Designing a minibinder for a Bacteroidota cyclic nucleotide-binding domain-containing protein

Target sequence: MIEPLLNHVSRFCTLAPEKLSLLASYFESRTYKKKTVLLREGERCDEKFFIVRGCIHLYYLRKDGSEQTIDFAIENWWTSDFMAFQHTSPAQFSIRAIEPTEVLCITAEHQQQLLDAVPELNLYFHLMFQKSYAAAQMRLRMLYELSKEELYLDFRDHYPAFLQRVPQYLLASFLGFTPEYLSEIRKRFIS

Starting binder: GDEELEKEVDETLDEIEEKIKNGTPKNEIKAQIYLYIYFLIQNGDSEIAKEAQKELLKILEELNK

This is the structural model for those sequences.
Amino acid sequence: MIEPLLNHVSRFCTLAPEKLSLLASYFESRTYKKKTVLLREGERCDEKFFIVRGCIHLYYLRKDGSEQTIDFAIENWWTSDFMAFQHTSPAQFSIRAIEPTEVLCITAEHQQQLLDAVPELNLYFHLMFQKSYAAAQMRLRMLYELSKEELYLDFRDHYPAFLQRVPQYLLASFLGFTPEYLSEIRKRFIS
Amino acid sequence: GDEELEKEVDETLDEIEEKIKNGTPKNEIKAQIYLYIYFLIQNGDSEIAKEAQKELLKILEELNK
């Protein structure tokens, strides 16, 4: 249960065995069926999630009720509405499982207690946020520099397994297509 | 595992090199590089993943000239 997180932490910092045994008491394991909402926009959220297995998307609702996907998270990624996590405020985003998903959950309060007990984890979380920010910068760069068609075609050609995990309309939302525009693009490139 | 990642990286770099040799438009090559780095940053922290990121950035730098 906790072992996937321990394995991931060990890639970034050295943790004494007695400190490893402490981590399990700060986390709660949860499982979600496909399409289950982990966090709903407007809901108070003070937790963040480590993906043990599965895939989620982070999104908000547009005025017309359609979903705008901001990001995905898969195995070994951390996700949450981090503003809500930080400030114990209503979430600005929702999180939903795209497939059966297992996560390890920690509250902001339990995270502080864990960091007091195992200060080595400050380095781990620093590196996780640094990696997340680098990925976000790369995502912004590609979305500003490249056409949506170039990005879609690369997903189709090089990430077919990801496309089987993530429905095309969610990928379109992530890339900034409307569902109508994606339908047009697919018609042009269907062979 | 690490063997699967190493094979994936080698195949990806070989494909990119072939595209450069064959005159594939730069933006198509950049799309492949940006997306692969995006996933490598988040999925991989092994020495193989770090080396792959360095090589991809080097290629990207040459394409941006």

All structures and outcomes here are computed predictions, and none has been tested by experiment.

1. Y34F left predicted binding about the same. In the binder's second helix, Tyr34 had hydrogen-bonded to the target's Arg141 and Glu145 and packed against them, Met138, Met142 and Leu146. Phenylalanine lost the bonds but kept the packing, suggesting that the ring mattered more than its hydroxyl. The starting binder remained the template.

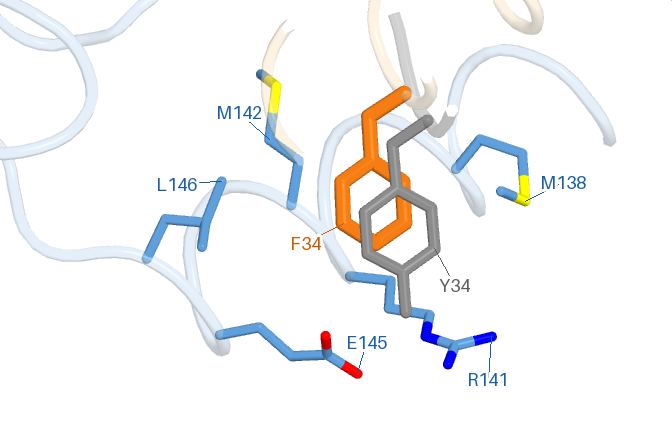
Y34F beside target Met138, Arg141, Met142, Glu145 and Leu146, with the old side chain gray, the new one orange and target residues blue. Throughout, dashed lines are the polar contacts of just the one model drawn; the text follows the consensus of the predictions, so the two can differ.

2. Q32A ranked level with the template and was not kept. Gln32, also in the second helix, had leaned on and hydrogen-bonded to the target's His158, whereas alanine only grazed Asp154. The binder's Lys19 picked up a salt bridge to Asp154 and contact with His158, which may have offset the loss.

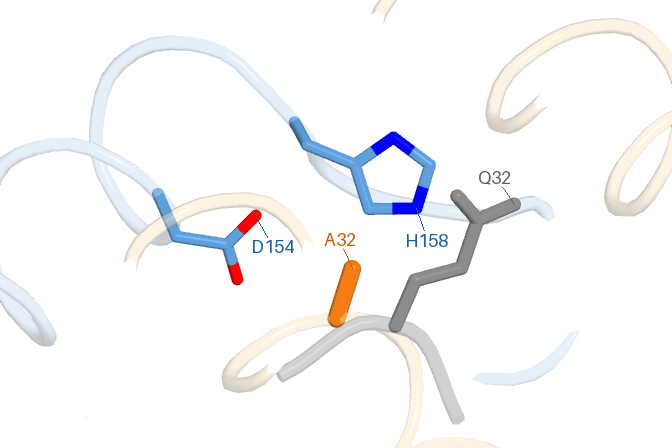
Q32A with target Asp154 and His158.

3. Q42H made no real difference to predicted affinity, so the template stayed. Near the end of the second helix, histidine packed on the target's Trp77 and Ala135 as glutamine had, but without the backbone hydrogen bond to Trp77. The binder's Phe39 gained hydrophobic contacts while its Gln32 let go of target His158, perhaps an even trade.

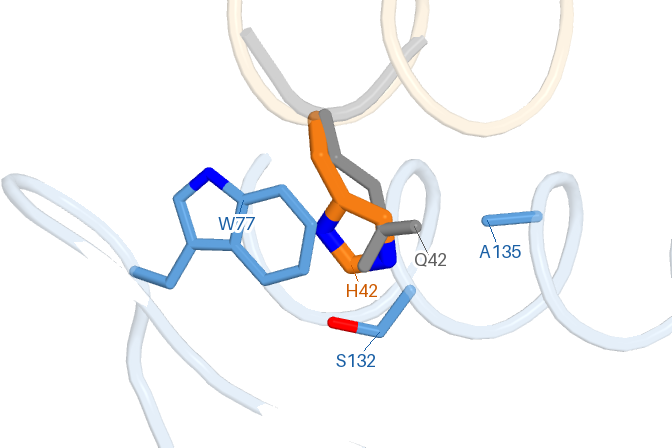
Q42H with target Trp77, Ser132 and Ala135.

4. A31R came out far behind in the prediction and was dropped. Ala31, in the second helix, had rested against the target's Asp154. Arginine might seem a natural partner for that acid, but no reliable complex emerged. The long, charged side chain probably fitted poorly in this close-packed spot.

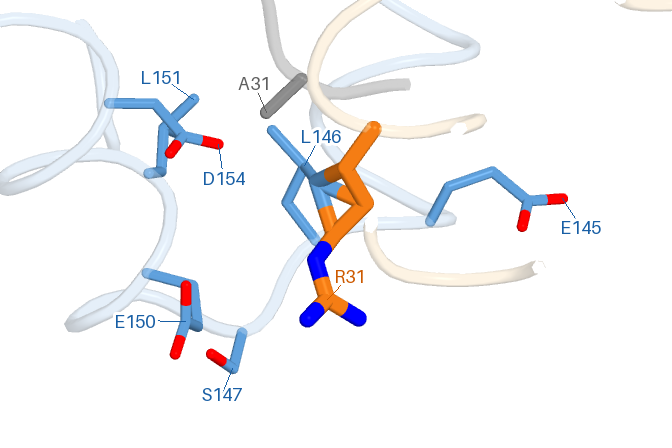
A31R with target Leu146, Glu150, Leu151 and Asp154.

5. With N27R, predicted binding was weaker, and the change was discarded. Asn27, early in the second helix, had packed on the target's Leu146 and Glu150. The variant could not be placed with confidence, so the cause was unclear, though arginine's bulk may have outweighed any attraction to Glu150.

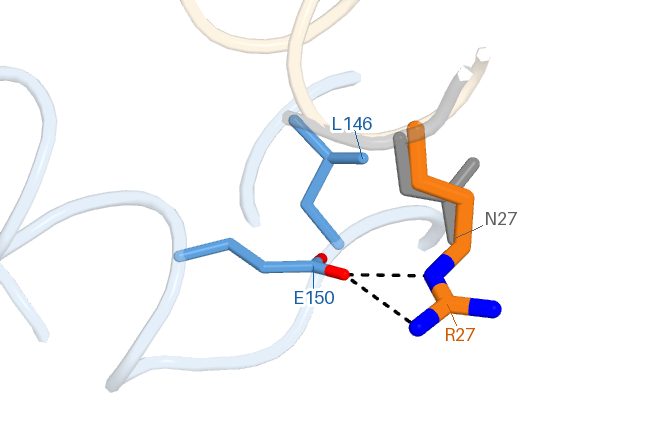
N27R with target Leu146 and Glu150.

6. Q32V finished about even with the template, which was retained. Valine gave up glutamine's hydrogen bond to target His158 and packed on Phe162 instead, while the binder's Lys19 again paired with target Asp154. As with alanine, other contacts seemed able to cover for the glutamine.

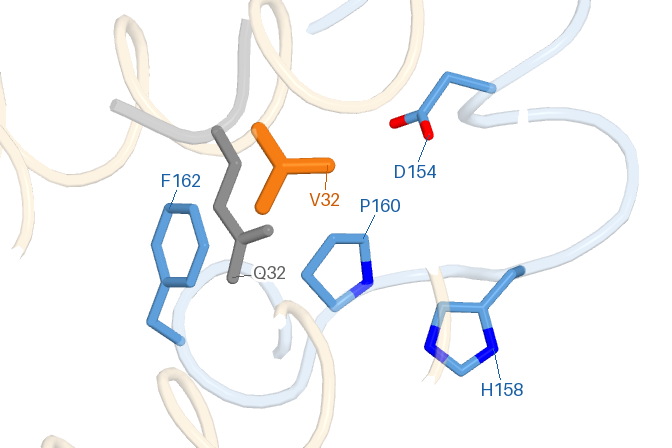
Q32V with target Asp154, His158, Pro160 and Phe162.

7. Predicted affinity was much lower with I41D, which was set aside. Ile41, late in the second helix, had lain against the target's Lys131, Ala134 and Ala135, and aspartate left the binding mode uncertain. Two alanines offer a charge no partner, so losing hydrophobic contact and shedding aspartate's water probably cost more than Lys131 could repay.

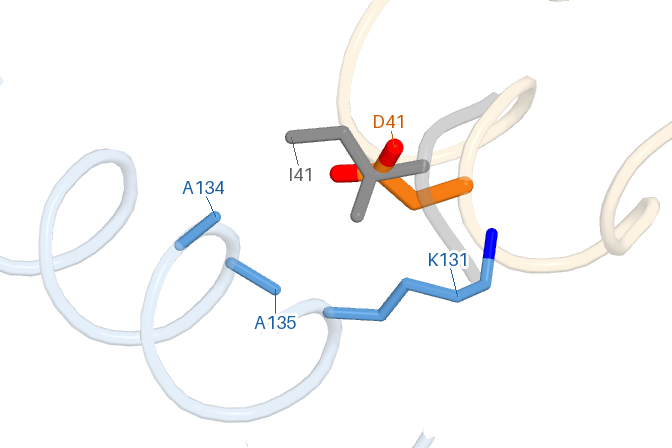
I41D, laid onto the earlier design's pose, with target Lys131, Ala134 and Ala135.

8. A31S ranked worse and was not adopted. Where alanine had touched the target's Asp154, serine gave no dependable arrangement to inspect. Since serine is small, bulk alone could not explain both results at this position. The site may prefer a nonpolar group, and serine also supports a helix less well than alanine.

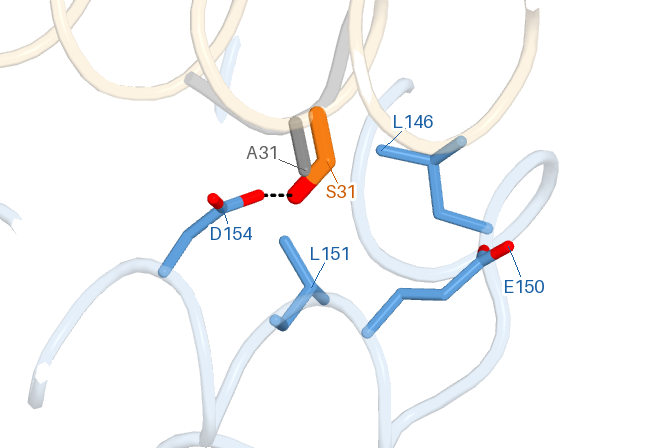
A31S with target Leu146, Glu150, Leu151 and Asp154.

9. N43K was roughly neutral in the prediction, leaving the template unchanged. At the end of the second helix, Asn43 had packed on and hydrogen-bonded to the target's Trp77, while lysine merely brushed Arg11. The binder's Gln42 also lost its backbone bond to Trp77. The contacts did not explain why these losses cost so little.

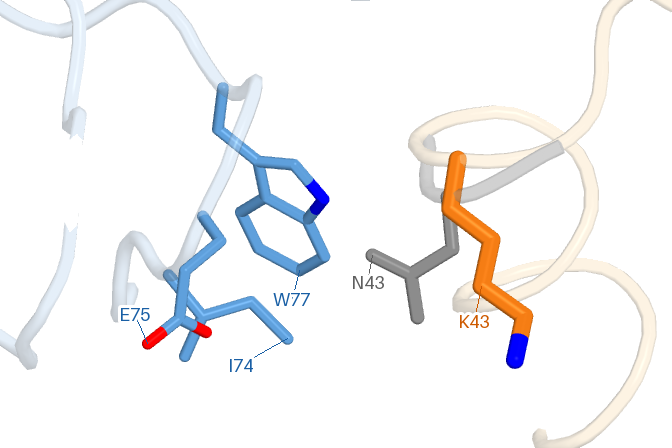
N43K with target Ile74, Glu75 and Trp77.

10. Q42K came out ahead in the prediction and became the template. Lysine preserved glutamine's packing on the target's Trp77 and Ala135 and the backbone bond to Trp77, and added a salt bridge to Asp71. The binder's Tyr38 also reached target Met142, and its Gly44 formed a backbone hydrogen bond with target Lys131. Lysine probably suited the site because its carbon chain could pack while its charged tip reached an acid, a pairing neither glutamine nor histidine had made.

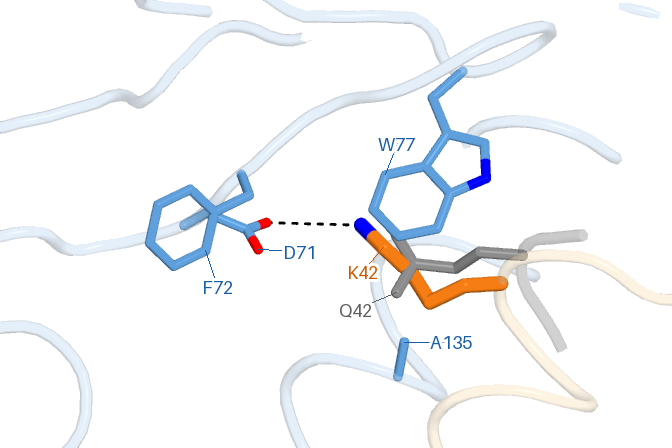
Q42K with target Asp71, Phe72, Trp77 and Ala135.

11. Y36K made predicted binding stronger and was carried forward alongside Q42K. This position in the middle of the second helix made a backbone hydrogen bond with the target's Tyr159 both before and after. The only gain was packing of the binder's Ala31 on target Asp154, so the contacts offered little explanation.

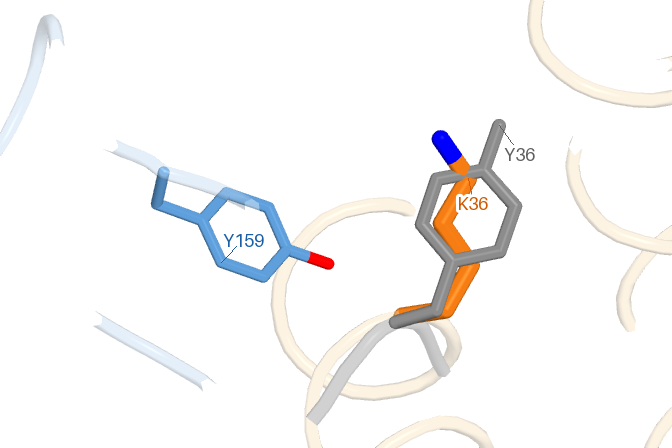
Y36K with target Tyr159.

12. K30Y+Y38F+F39D+K42Y ranked far worse, and none of these second-helix changes was kept. In the template, Lys30 had only skimmed the target's Glu145 and Leu146, Tyr38 had hydrogen-bonded to Asp71, Phe39 had packed on Trp77, Phe155 and Tyr159, and Lys42 on Trp77 and Ala135. The variant had no trustworthy docked structure. Putting aspartate among aromatic rings was a plausible cause, as was removing both the hydroxyl and the positive charge near Asp71, but the effects could not be separated.

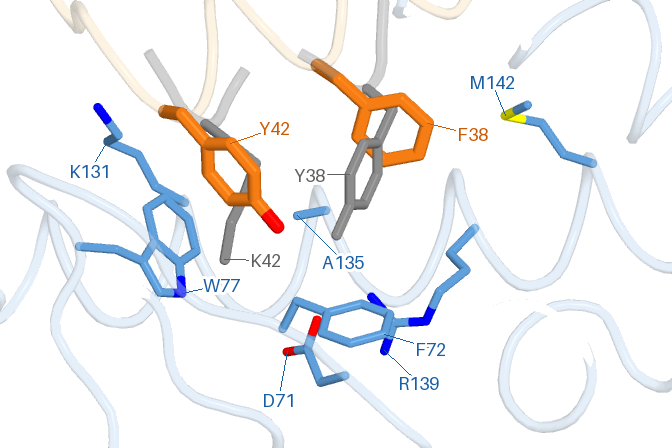
Y38F+K42Y with target Asp71, Phe72, Trp77, Ala135, Arg139 and Met142.

13. For K19R+Q32P+Y38F+D45L, predicted affinity was far lower, and the template stood. Lys19, in the first helix, had hardly reached the target's His158, while Gln32 had hydrogen-bonded to it and Tyr38 to Asp71. Asp45, in a binder loop, had formed a salt bridge with target Arg11 and packed on Phe12. No convincing complex was found. Proline may have distorted the main binding helix, and the replacements at 38 and 45 could not make the old polar bonds, but no single change could be blamed.

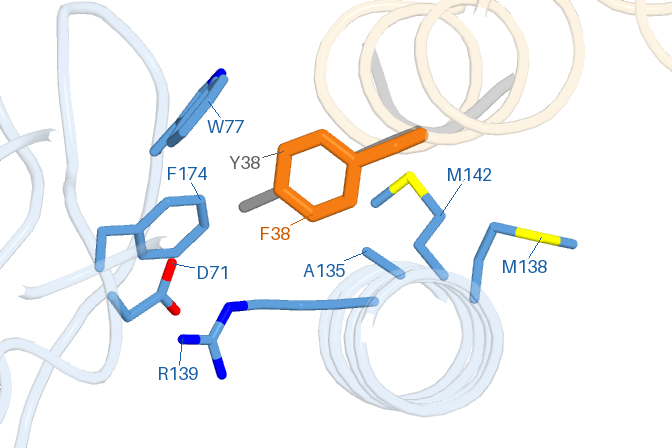
Y38F with target Asp71, Trp77, Ala135, Met138, Arg139 and Met142.

14. E6K+E28K+A31V+N43Y ranked better and became the template. Position 6, in the first helix, had no lasting target contact either way. In the second helix, Lys28 packed on the target's Glu150, where glutamate had made no stable contact and might have been repelled. Val31 extended alanine's contact with target Asp154 to Leu146, Glu150 and Leu151, consistent with a preference for a compact nonpolar group. Tyr43 still packed on target Trp77, added Ile74, and swapped asparagine's hydrogen bond to Trp77 for one to the Phe72 backbone.

The binder's Lys42 also bonded to that backbone and regained its salt bridge to Asp71, which had lapsed in the previous template, while its Asn27 lost contact with Leu146 and Glu150. Better packing at both ends of the helix may explain the gain, though the credit belonged to the four changes together.

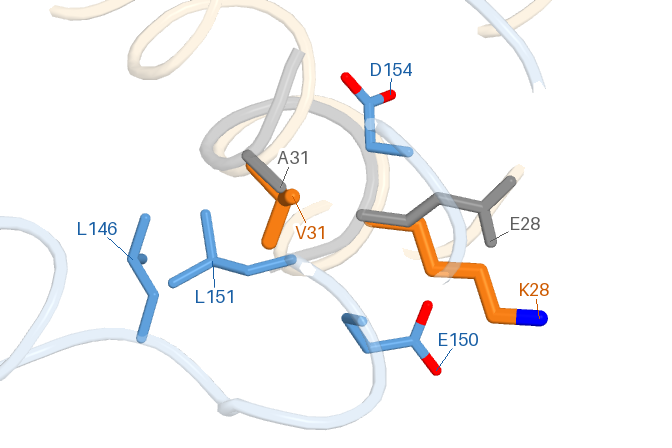
A31V+E28K with target Leu146, Glu150, Leu151 and Asp154.

15. Q32N fell behind in the prediction and was not kept. Glutamine had packed on the target's Asp154 and His158 and hydrogen-bonded to His158, whereas the shorter asparagine only bonded to Asp154. Alanine and valine had lost His158 without penalty on the starting binder, so the cost here may have reflected the newer template, the lack of compensating contacts or asparagine's low helix propensity.

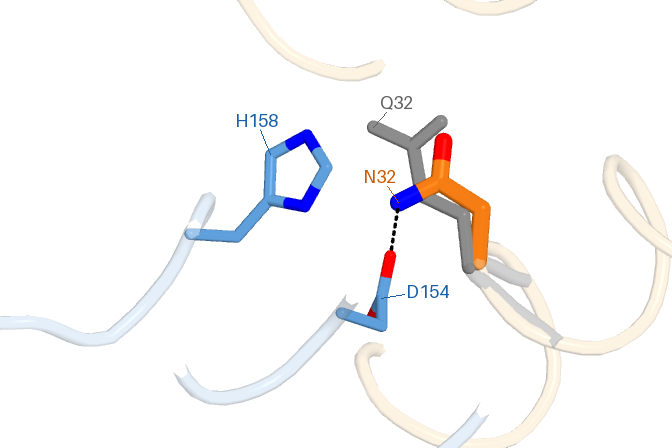
Q32N with target Asp154 and His158.

16. Predicted binding was much weaker for Q32N+Y38S+F39V+I41L, which was discarded along with its uncertain pose. Besides Gln32's bond to target His158, the changes affected Tyr38 (on target Asp71, Ala135, Met138, Arg139 and Met142), Phe39 (on Phe155, Tyr159 and Phe162) and Ile41 (on Lys131, Ala134 and Ala135). Q32N had already hurt alone, and shrinking two central aromatic residues probably removed much of the packing. Leucine's own effect was unknown.

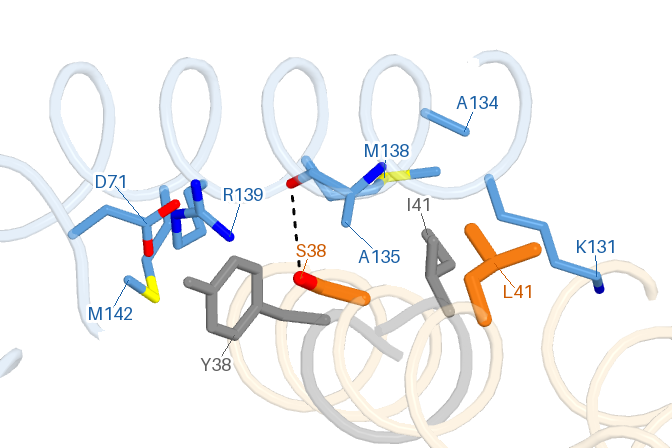
Y38S+I41L with target Asp71, Lys131, Ala134, Ala135, Met138, Arg139 and Met142.

The best overall was design 14, carrying E6K+E28K+A31V+Y36K+Q42K+N43Y. It ranked far better than the starting binder and had a confidently predicted interface.

Final binder: GDEELKKEVDETLDEIEEKIKNGTPKNKIKVQIYLKIYFLIKYGDSEIAKEAQKELLKILEELNK

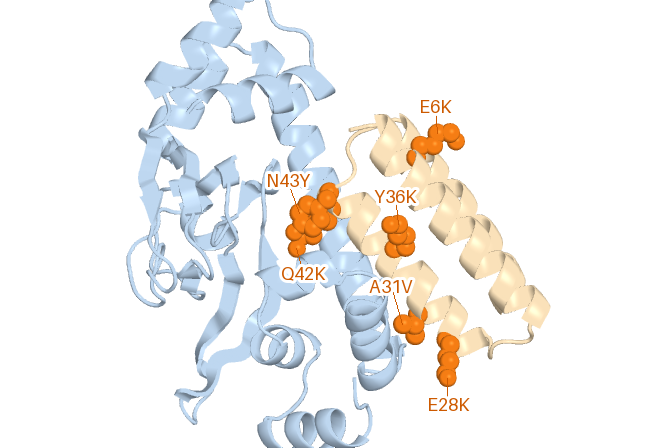
The whole final complex, with the target pale blue, the binder pale orange and side chains that differ from the start as orange spheres.

For this target, the predictions favor one helix with a hydrophobic face and polar contacts at its edges. Binder Tyr34, Leu35, Tyr38 and Phe39 formed the core against target Met138, Met142, Phe155, Tyr159 and Phe162. Phenylalanine served equally well at 34, while 38 and 39 were changed only in groups, all of which ranked far worse. The predictions also favor a compact nonpolar residue at binder position 31 near target Leu146 and Leu151, a hydrophobic one at 41 against Ala134 and Ala135, and lysine at 42 facing Asp71. Lysine at 36 helped for unclear reasons, and Lys28 and Tyr43 had support only in combination. In the final model, the binder's Glu15 and Gln32 held target His158, and its Asp45 paired with Arg11.

The predictions argue against arginine at 27, arginine or serine at 31, aspartate at 41 and, on the final template, asparagine at 32. Less directly, they discourage proline in the binding helix and small or charged replacements for its central aromatic residues.